# Designing a Helical Binder for a Mixed Greasy and Charged Surface

Some target surfaces are plainly oily and some are plainly charged. The one in these notes is both, often within a single helical turn. A binder here has to bury leucines and valines while finding partners for the lysines and arginines that stand among them. It must also deal with a loop whose backbone has polar groups of its own to satisfy.

The target is a ribosomal RNA-processing protein 12-like conserved domain-containing protein from rosids, and the sequence shown may be one domain of it. The binder is a 74-residue minibinder with three helices. Take every statement about binding as a prediction drawn from modeled structures; nothing here has been measured.

Target sequence: MLVQIGHACRDEEKGGKKENLHQFFNMVAVGLAGETPHMISAAVKGLARLTYEFSDLVSTAYNVLPSTFLLLKRKNREIAKANLGLLKVLVAKSQTEGLQMHLRSMVEGLLNWQDITKNQFKAKVCDFALCFS

Starting binder sequence: MSKFERYYRATKRIIRRARRAGGSDEAVNREFVSLLRRLLSRIEASSISEASMQELKARLLALIQAYEEVMDEN

Predicted starting complex, target first:
């Protein structure tokens, strides 16, 4: 259904097709604020599917990077996998110039996510060890 | 020692500690490594040589190798 609606948004006979596709993308993105992990995961997967099928959306999809990295901090397998899937689509579908423009923020976000995880375990260990050093 | 070796050793230590504590998710780790490898491949294909990118590349390589080694050990 998402791809079929996306194709309808791109109807070449109507002149406003890029705006309609971006509006549809943004409507799916409302689910990123969903109340359940299932709603959030489904929204992220929907955005990834649309970006994969419609490369016009790649630049718009980069607008959700801050949300992606916040969602990666959640201790939920399906949300994490969905967000990593969206990032994989961005890496695969970006033209070289577009990827270079966003590369630093993407890499830094992934390193910060890994550093946050490392800091959580490091903080627990350091609290115990440093108290006795 | 090099920044790469420091990152690599620190990352292995953290991954192993997370596994012992039950906080490691294998499916997420596989997706993470897969993403890192795709990203590294795009960086190498674009021939980006900016100095700040070289440090990020070294960090990515260290994470990939540490994760793959620990995931393959057990």
């Amino acid at each position: 259904m998402l791809v079929q609606i996306g194709h309808a948004c791109r109807d070449e006979e109507k002149g406003g097709k890029k705006e309609n596709l971006h509006q549809f993308f943004n409507m799916v993105a409302v689910g990123l604020a969903g109340e359940t992990p299932h709603m959030i995961s489904a929204a992220v997967k929907g955005l990834a599917r649309l970006t994969y099928e419609f490369s016009d959306l790649v630049s718009t999809a980069y607008n959700v990077l801050p949300s992606t990295f916040l969602l990666l901090k959640r201790k939920n397998r399906e949300i994490a996998k969905a967000n990593l899937g969206l990032l994989k689509v961005l890496v695969a579908k970006s033209q070289t110039e577009g990827l270079q423009m966003h590369l630093r923020s993407m890499v830094e976000g992934l390193l910060n996510w890994q550093d946050i995880t490392k800091n959580q375990f490091k903080a627990k260990v350091c609290d115990f060890a440093l108290c006795f050093s | 020692m090099s920044k790469f070796e420091r990152y690599y050793r620190a990352t292995k230590r953290i991954i192993r500690r997370a596994r012992r504590a039950g906080g490691s998710d294998e499916a997420v780790n596989r997706e993470f490594v897969s993403l890192l490898r795709r990203l590294l491949s795009r960086i190498e294909a674009s021939s980006i040589s900016e100095a700040s990118m070289q440090e990020l590349k070294a960090r990515l390589l260290a994470l990939i190798q540490a994760y793959e080694e620990v995931m393959d050990e057990n």

On the target, the greasy part of the site includes L84, L87, V91, L103, V107 and L110. Around it stand the basic residues R77, K88 and R104 and the acidic D115. S94 and Q95 lie in a loop between helices.

In the starting model, the binder's helix 2 runs along the middle of this surface. Its L35 sits against the target's L87, K88 and L110, and its F32 against L84, L110, W113 and Q114. Helix 3 covers R104, L111 and Q114, while helix 1 touches the target lightly, through I14 on K118. This design is the first current lead. Each variant below is compared with the lead of its moment, and its mutations are kept only if it becomes the new lead.

## Helix 2 at the V91–S94 turn

Given R42H, the variant is expected to equal the current lead in binding the target, so the lead stays. In the lead, the binder's R42 hydrogen-bonds to the backbone of the target's V91 and S94 and packs against V91 and L99. H42 gives up those hydrogen bonds and rests on L99 and L103. The pose shifts a little: the binder's I14 gains F121, and R38 moves from K88 to V91, while L39 loses L103 and L56 loses V107. Perhaps these gains and losses roughly cancel.

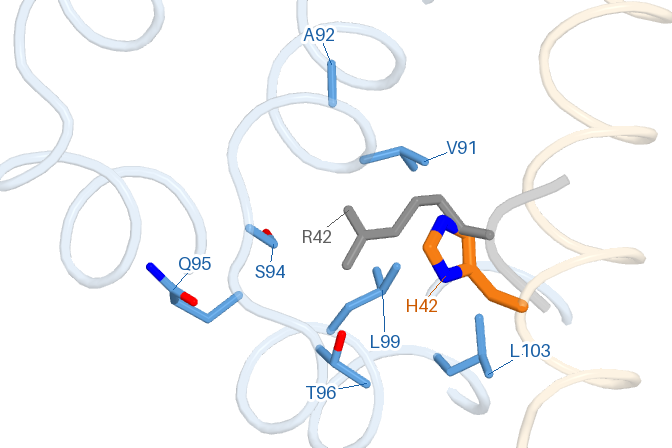
R42H, with the old binder side chain in gray, the new one in orange, and target residues including V91, S94, L99 and L103 in blue. Throughout, dashed lines are the polar contacts of just the one model drawn; the discussion ignores those that don't recur across predictions.

Consider R42L. Relative to the current lead, the predicted affinity of this binder for the target is lowered, and the lead is unchanged. L42 also loses the hydrogen bonds to V91 and S94 and also settles on L99 and L103, with a similar shift in pose. Since histidine and leucine make the same direct contacts here, the likelier difference is polarity: leucine offers nothing polar beside this loop.

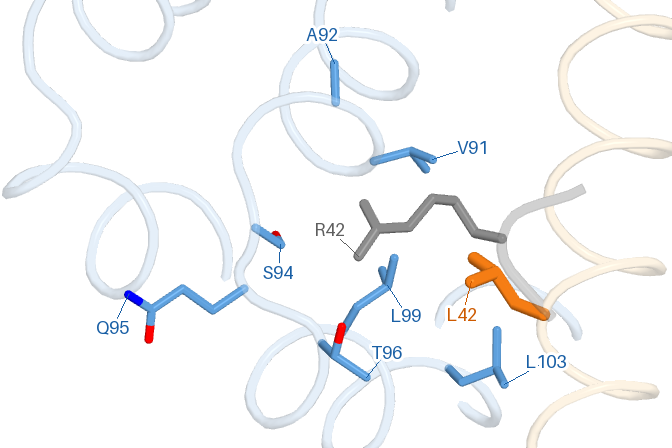
R42L on the binder, near the target's V91, S94, L99 and L103.

## The loop before helix 2, facing R77

D25Q is predicted to make binding weaker, and the lead stays as it was. D25 sits in the loop leading into helix 2, where it forms a salt bridge with the target's R77 and packs against it. Q25 still touches R77 and hydrogen-bonds to it, but the pose shifts. A plausible reason is charge: glutamine is polar but neutral, so it cannot replace the attraction between an acid and an arginine.

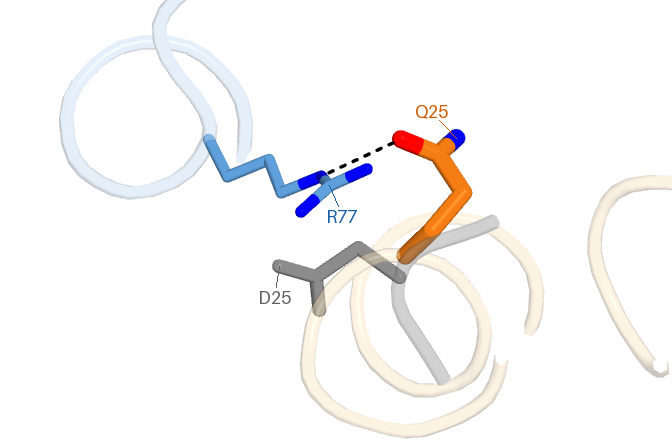
D25Q on the binder, beside the target's R77.

Seemingly, the D25I variant's predicted affinity for the target, compared with that of the current lead, is far lower. The lead is kept. The salt bridge to R77 has no possible replacement in I25, and the model no longer settles on a trustworthy placement for the binder, so no new contacts can be read from it. Isoleucine removes both the charge and the polarity, which fits a larger loss than glutamine's.

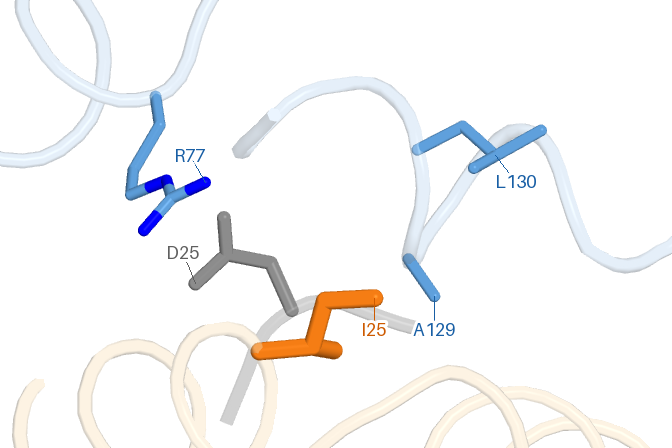
D25I on the binder, with the target's R77, A129 and L130.

## Helix 2 over L87, with the end of helix 3

Variant L35I with Y67M: predicted target affinity versus the current lead, far lower. Neither mutation is carried forward. In the lead, L35 lies in the middle of helix 2 against the target's L87, K88 and L110, while Y67, near the end of helix 3, packs on Q114 and hydrogen-bonds to it. With both changed, the binder has no reliable modeled position. Isoleucine is as greasy as leucine but shaped differently, and methionine lacks tyrosine's hydroxyl. Either change could matter, and this pair cannot say which does.

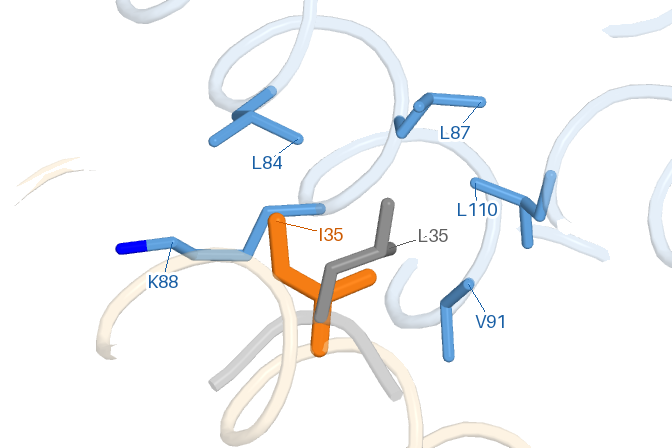
L35I on the binder, near the target's L84, L87, K88, V91 and L110.

## Helix 3 along R104 and D115

Given R59K, the variant is expected to equal the current lead in binding the target; the lead does not change. R59 packs on the target's L111 and forms a salt bridge with D115. K59 keeps the contact with L111, but the salt bridge is no longer seen. Lysine is still positively charged, so some attraction to D115 may survive at longer range.

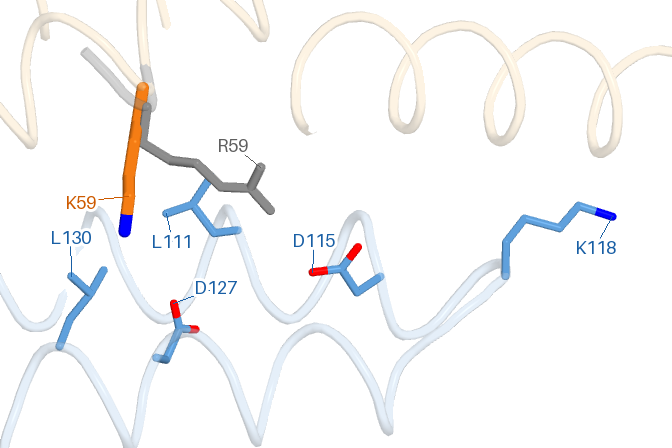
R59K on the binder, with target residues including L111, D115 and K118.

Consider M53W. Relative to the current lead, the affinity of this binder for the target is predicted to be neither raised nor lowered, and M53 remains in the lead. This residue, early in helix 3, packs on the target's L103 and R104, and W53 covers the same two. Elsewhere, the binder's L39 exchanges L103 for V91. The much larger aromatic ring reaches no additional target residue, which may be why it brings no benefit.

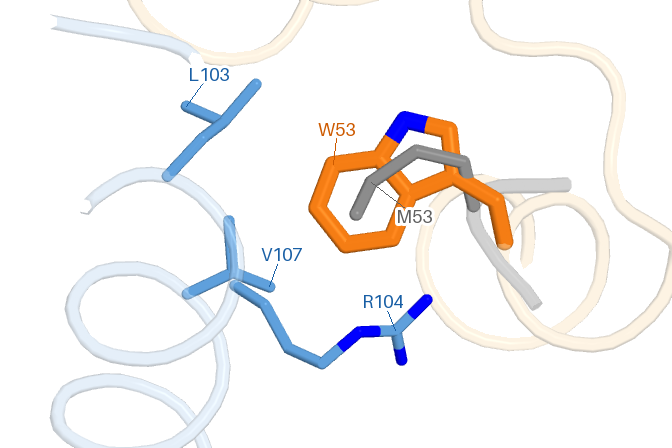
M53W on the binder, near the target's L103, R104 and V107.

## Helix 1 beside K118 and F121

I14F together with A18L is predicted to make binding stronger, and this variant becomes the current lead. Before, I14 on helix 1 packs on the target's K118, and A18, one turn further along, only grazes F121. Afterward, F14 spans T117, K118 and F121, L18 packs firmly on F121, and the neighboring R17 reaches F121 as well. Two larger greasy side chains probably bury more of this edge of the target. The mutations come as a pair, so the credit belongs to both together.

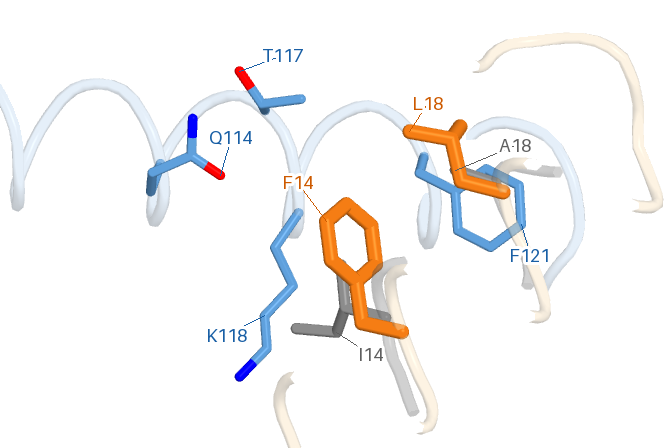
I14F and A18L on the binder, with the target's Q114, T117, K118 and F121.

## The central face of helix 2

Seemingly, the variant with L36V and R38Y has a far lower predicted affinity for the target than the current lead does. Both mutations are dropped. In the lead, L36 only just meets the target's L110, and R38 packs on K88 despite the like charges. In the variant, V36 packs on V107 and L111 and Y38 on V125 and A129, because the whole binder adopts a different pose. These are greasy contacts, but they belong to another arrangement, and the contacts alone do not show which mutation causes the move.

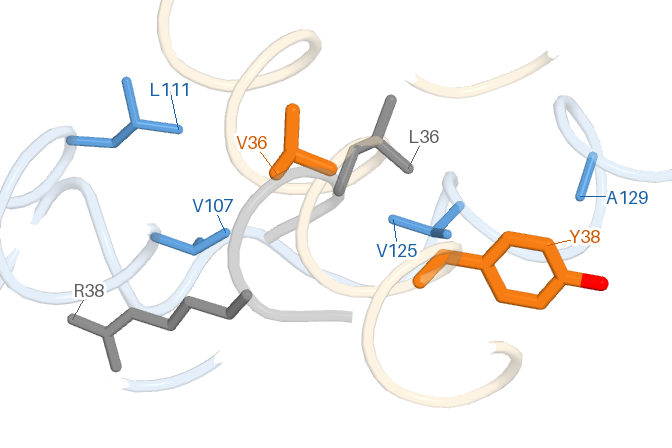
L36V and R38Y, with the old binder laid onto the new pose, near the target's V107, L111, V125 and A129.

Variant L35K with L63M: predicted target affinity versus the current lead, far lower. The lead stands. L35 again starts against L87, K88 and L110, and L63 on helix 3 packs on Q114. With both replaced, the model gives no dependable pose. A charged lysine is a poor substitute for leucine between two target leucines, though L63M changes at the same time and may share the blame.

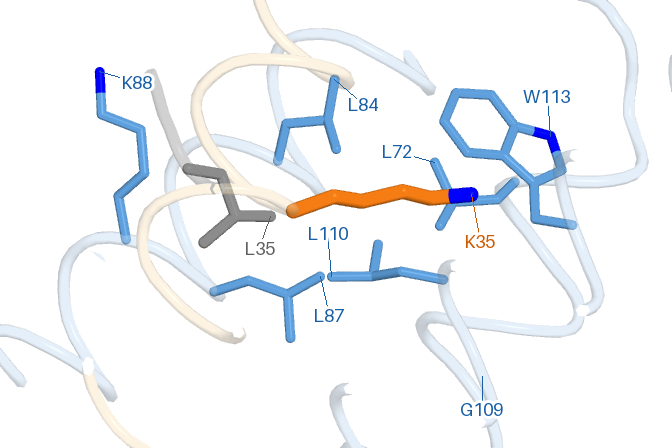
L35K, with the variant laid onto the earlier design's pose, near target residues including L84, L87, K88 and L110.

Given L39F, the variant is expected to fall far short of the current lead in binding the target, and L39 is retained. L39 packs on the target's V91. F39 touches V91, L103, M106, V107 and L110, a much longer list, yet the pose shifts. A likely reading is size: the bulky ring may find room only by pushing helix 2 out of its place. A longer contact list is not by itself a better interface.

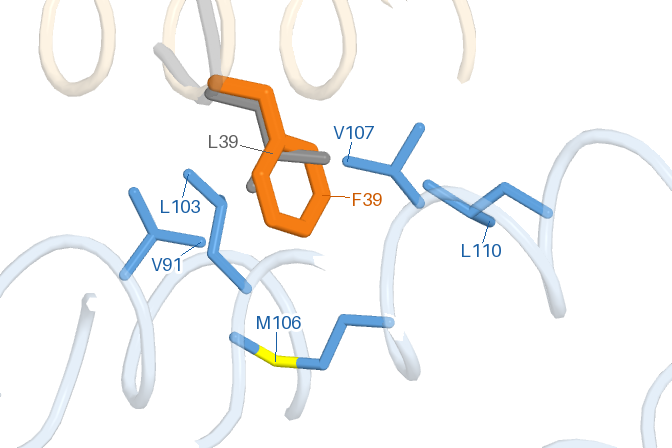
L39F on the binder, with the target's V91, L103, M106, V107 and L110.

Consider L35D. Relative to the current lead, the predicted affinity of this binder for the target is greatly lowered, and the lead is unchanged. Here position 35 changes alone. Leucine's contacts with L87, K88 and L110 are replaced by no reliable pose at all. Aspartate could in principle attract K88, but that evidently does not compensate. The probable cause is the loss of a greasy side chain where the target presents leucines.

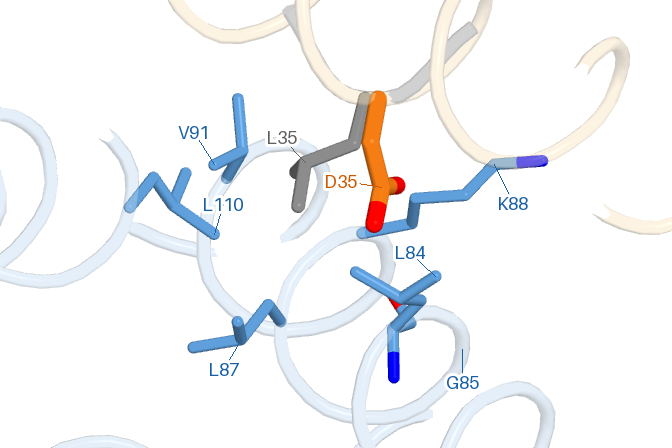
L35D, with the variant laid onto the earlier design's pose, near target residues including L87, K88, V91 and L110.

## Helix 1 and the loop over Q100

R17S together with I48L is predicted to make binding no different, so neither is carried forward. R17 on helix 1 packs on the target's F121, and S17 still does. I48, in the loop between helices 2 and 3, packs on Q100; L48 keeps that contact and adds L103, while the binder's R42 gains V91. Because the original contacts at both positions persist, a similar result is reasonable.

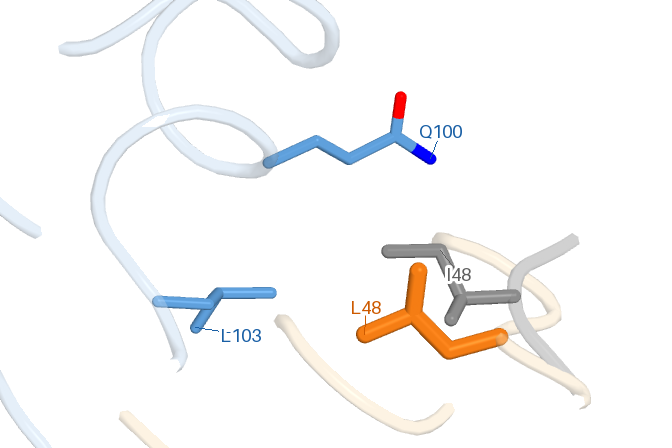
I48L on the binder, with the target's Q100 and L103.

Seemingly, the I15L variant's predicted affinity for the target, compared with that of the current lead, is higher. It becomes the new lead, with F14 and L18 still in place. Yet I15 has no lasting contact with the target, and neither does L15. The one recorded change nearby is a loss, as the binder's I48 no longer packs on Q100. The contacts do not explain this gain.

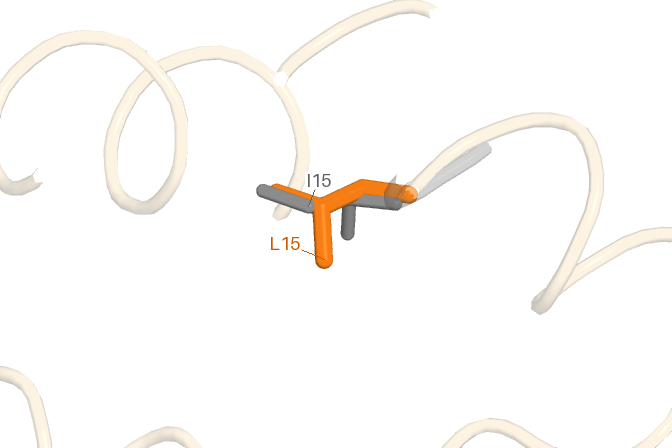
I15L on the binder's helix 1, with no target residue close enough to be drawn.

## The start of helix 2, near K88

Variant S24M with E31M: predicted target affinity versus the current lead, similar. The lead remains. S24 lies in the loop before helix 2 and touches nothing on the target, as does M24. E31 packs on the target's L84 and forms a salt bridge with K88; M31 loses that bridge but packs on K81 and L84. Elsewhere the binder's F32 loses Q114. Greasy contact from methionine may make up for the missing charge pair.

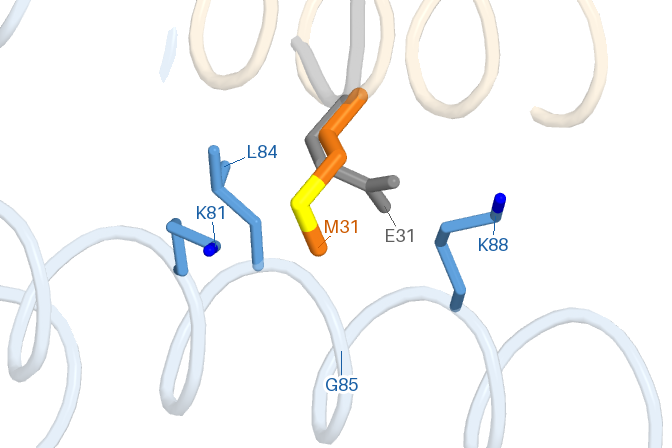
E31M on the binder, near the target's K81, L84, G85 and K88.

## Helix 1 away from the target

Given T11D, the variant is expected to fall far short of the current lead in binding the target, and T11 stays. T11 has no steady contact with the target, yet with D11 the model finds no convincing pose. No lost contact at this position accounts for the drop.

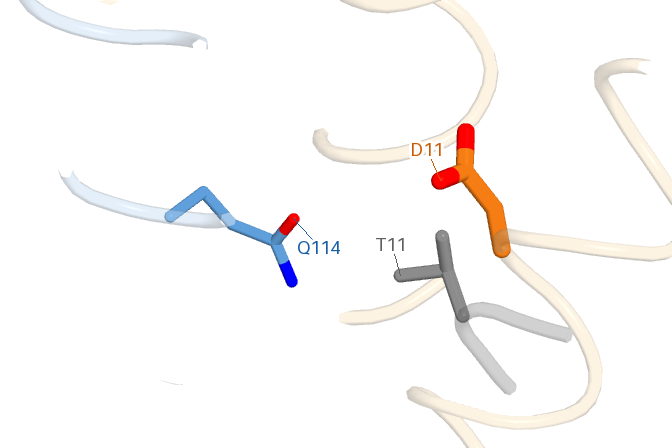
T11D, with the variant laid onto the earlier design's pose, near the target's Q114.

## Helix 2 at the V91–S94 turn, in the newer lead

Consider R42H, now made in a lead that carries F14, L15 and L18. Relative to that lead, the affinity of this binder for the target is predicted to be neither raised nor lowered, and R42 is kept. Once more, the hydrogen bonds to the backbone of V91 and S94 disappear and H42 packs on L99 and L103. The binder's L39 gains M106 and V107 and R38 moves from K88 to V91, while E31 loses L84 and S34 loses its hydrogen bond to K88. As before, gains and losses may offset each other.

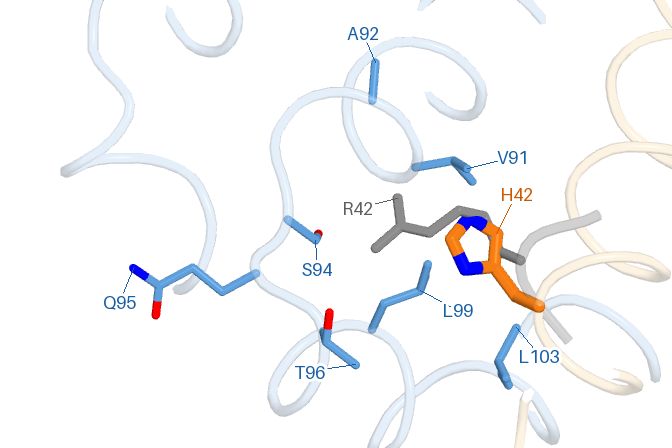
R42H on the binder in the newer lead, with target residues including V91, S94, L99 and L103.

## The finished interface

The overall best is the starting design with I14F, A18L and I15L. Its predicted binding is far stronger than that of the start.

Final binder sequence: MSKFERYYRATKRFLRRLRRAGGSDEAVNREFVSLLRRLLSRIEASSISEASMQELKARLLALIQAYEEVMDEN

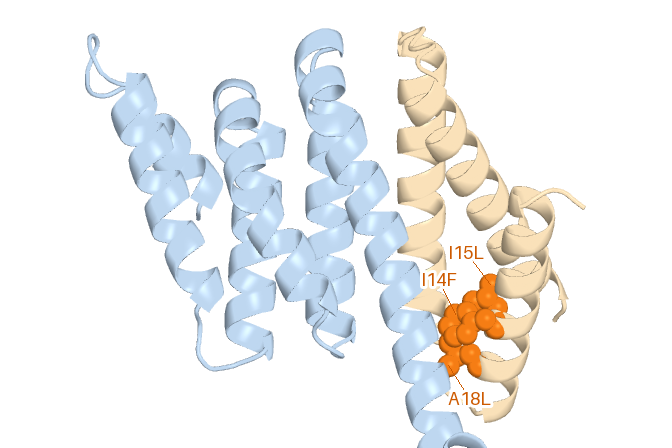
The whole final complex, with the target in pale blue, the binder in pale orange, and the side chains that differ from the start as orange spheres.

## What this target wants from a binder

The predictions favor a greasy center with charged and polar partners around it. Position 35 on helix 2 carries the center. It wants leucine, facing the target's L87 and L110: aspartate fails there on its own, and isoleucine and lysine fail in company with other mutations. Nearby, position 39 also favors leucine over the bulkier phenylalanine.

At the edges, chemistry should answer the target's charges. Position 25 wants an acid for R77; neutral glutamine is predicted to be worse and isoleucine much worse. Position 59 accepts arginine or lysine near D115. Position 42, by the V91–S94 turn, tolerates arginine or histidine but not leucine, so a polar side chain seems the safer choice. The salt bridge from E31 to K88 looks less essential, since methionine is predicted to do about as well, though it is modeled only alongside S24M.

Helix 1 gains from larger greasy side chains facing F121 and K118, with phenylalanine at 14 and leucine at 18 favored as a pair. Leucine at 15 helps too, for reasons the contacts do not reveal.

What to avoid is a charge at position 35, the loss of the acid at 25, and extra bulk at 39. The paired L36V and R38Y are also best avoided, since together they accompany a different pose. T11D adds a last caution: a position that never touches the target can still matter a great deal to the prediction.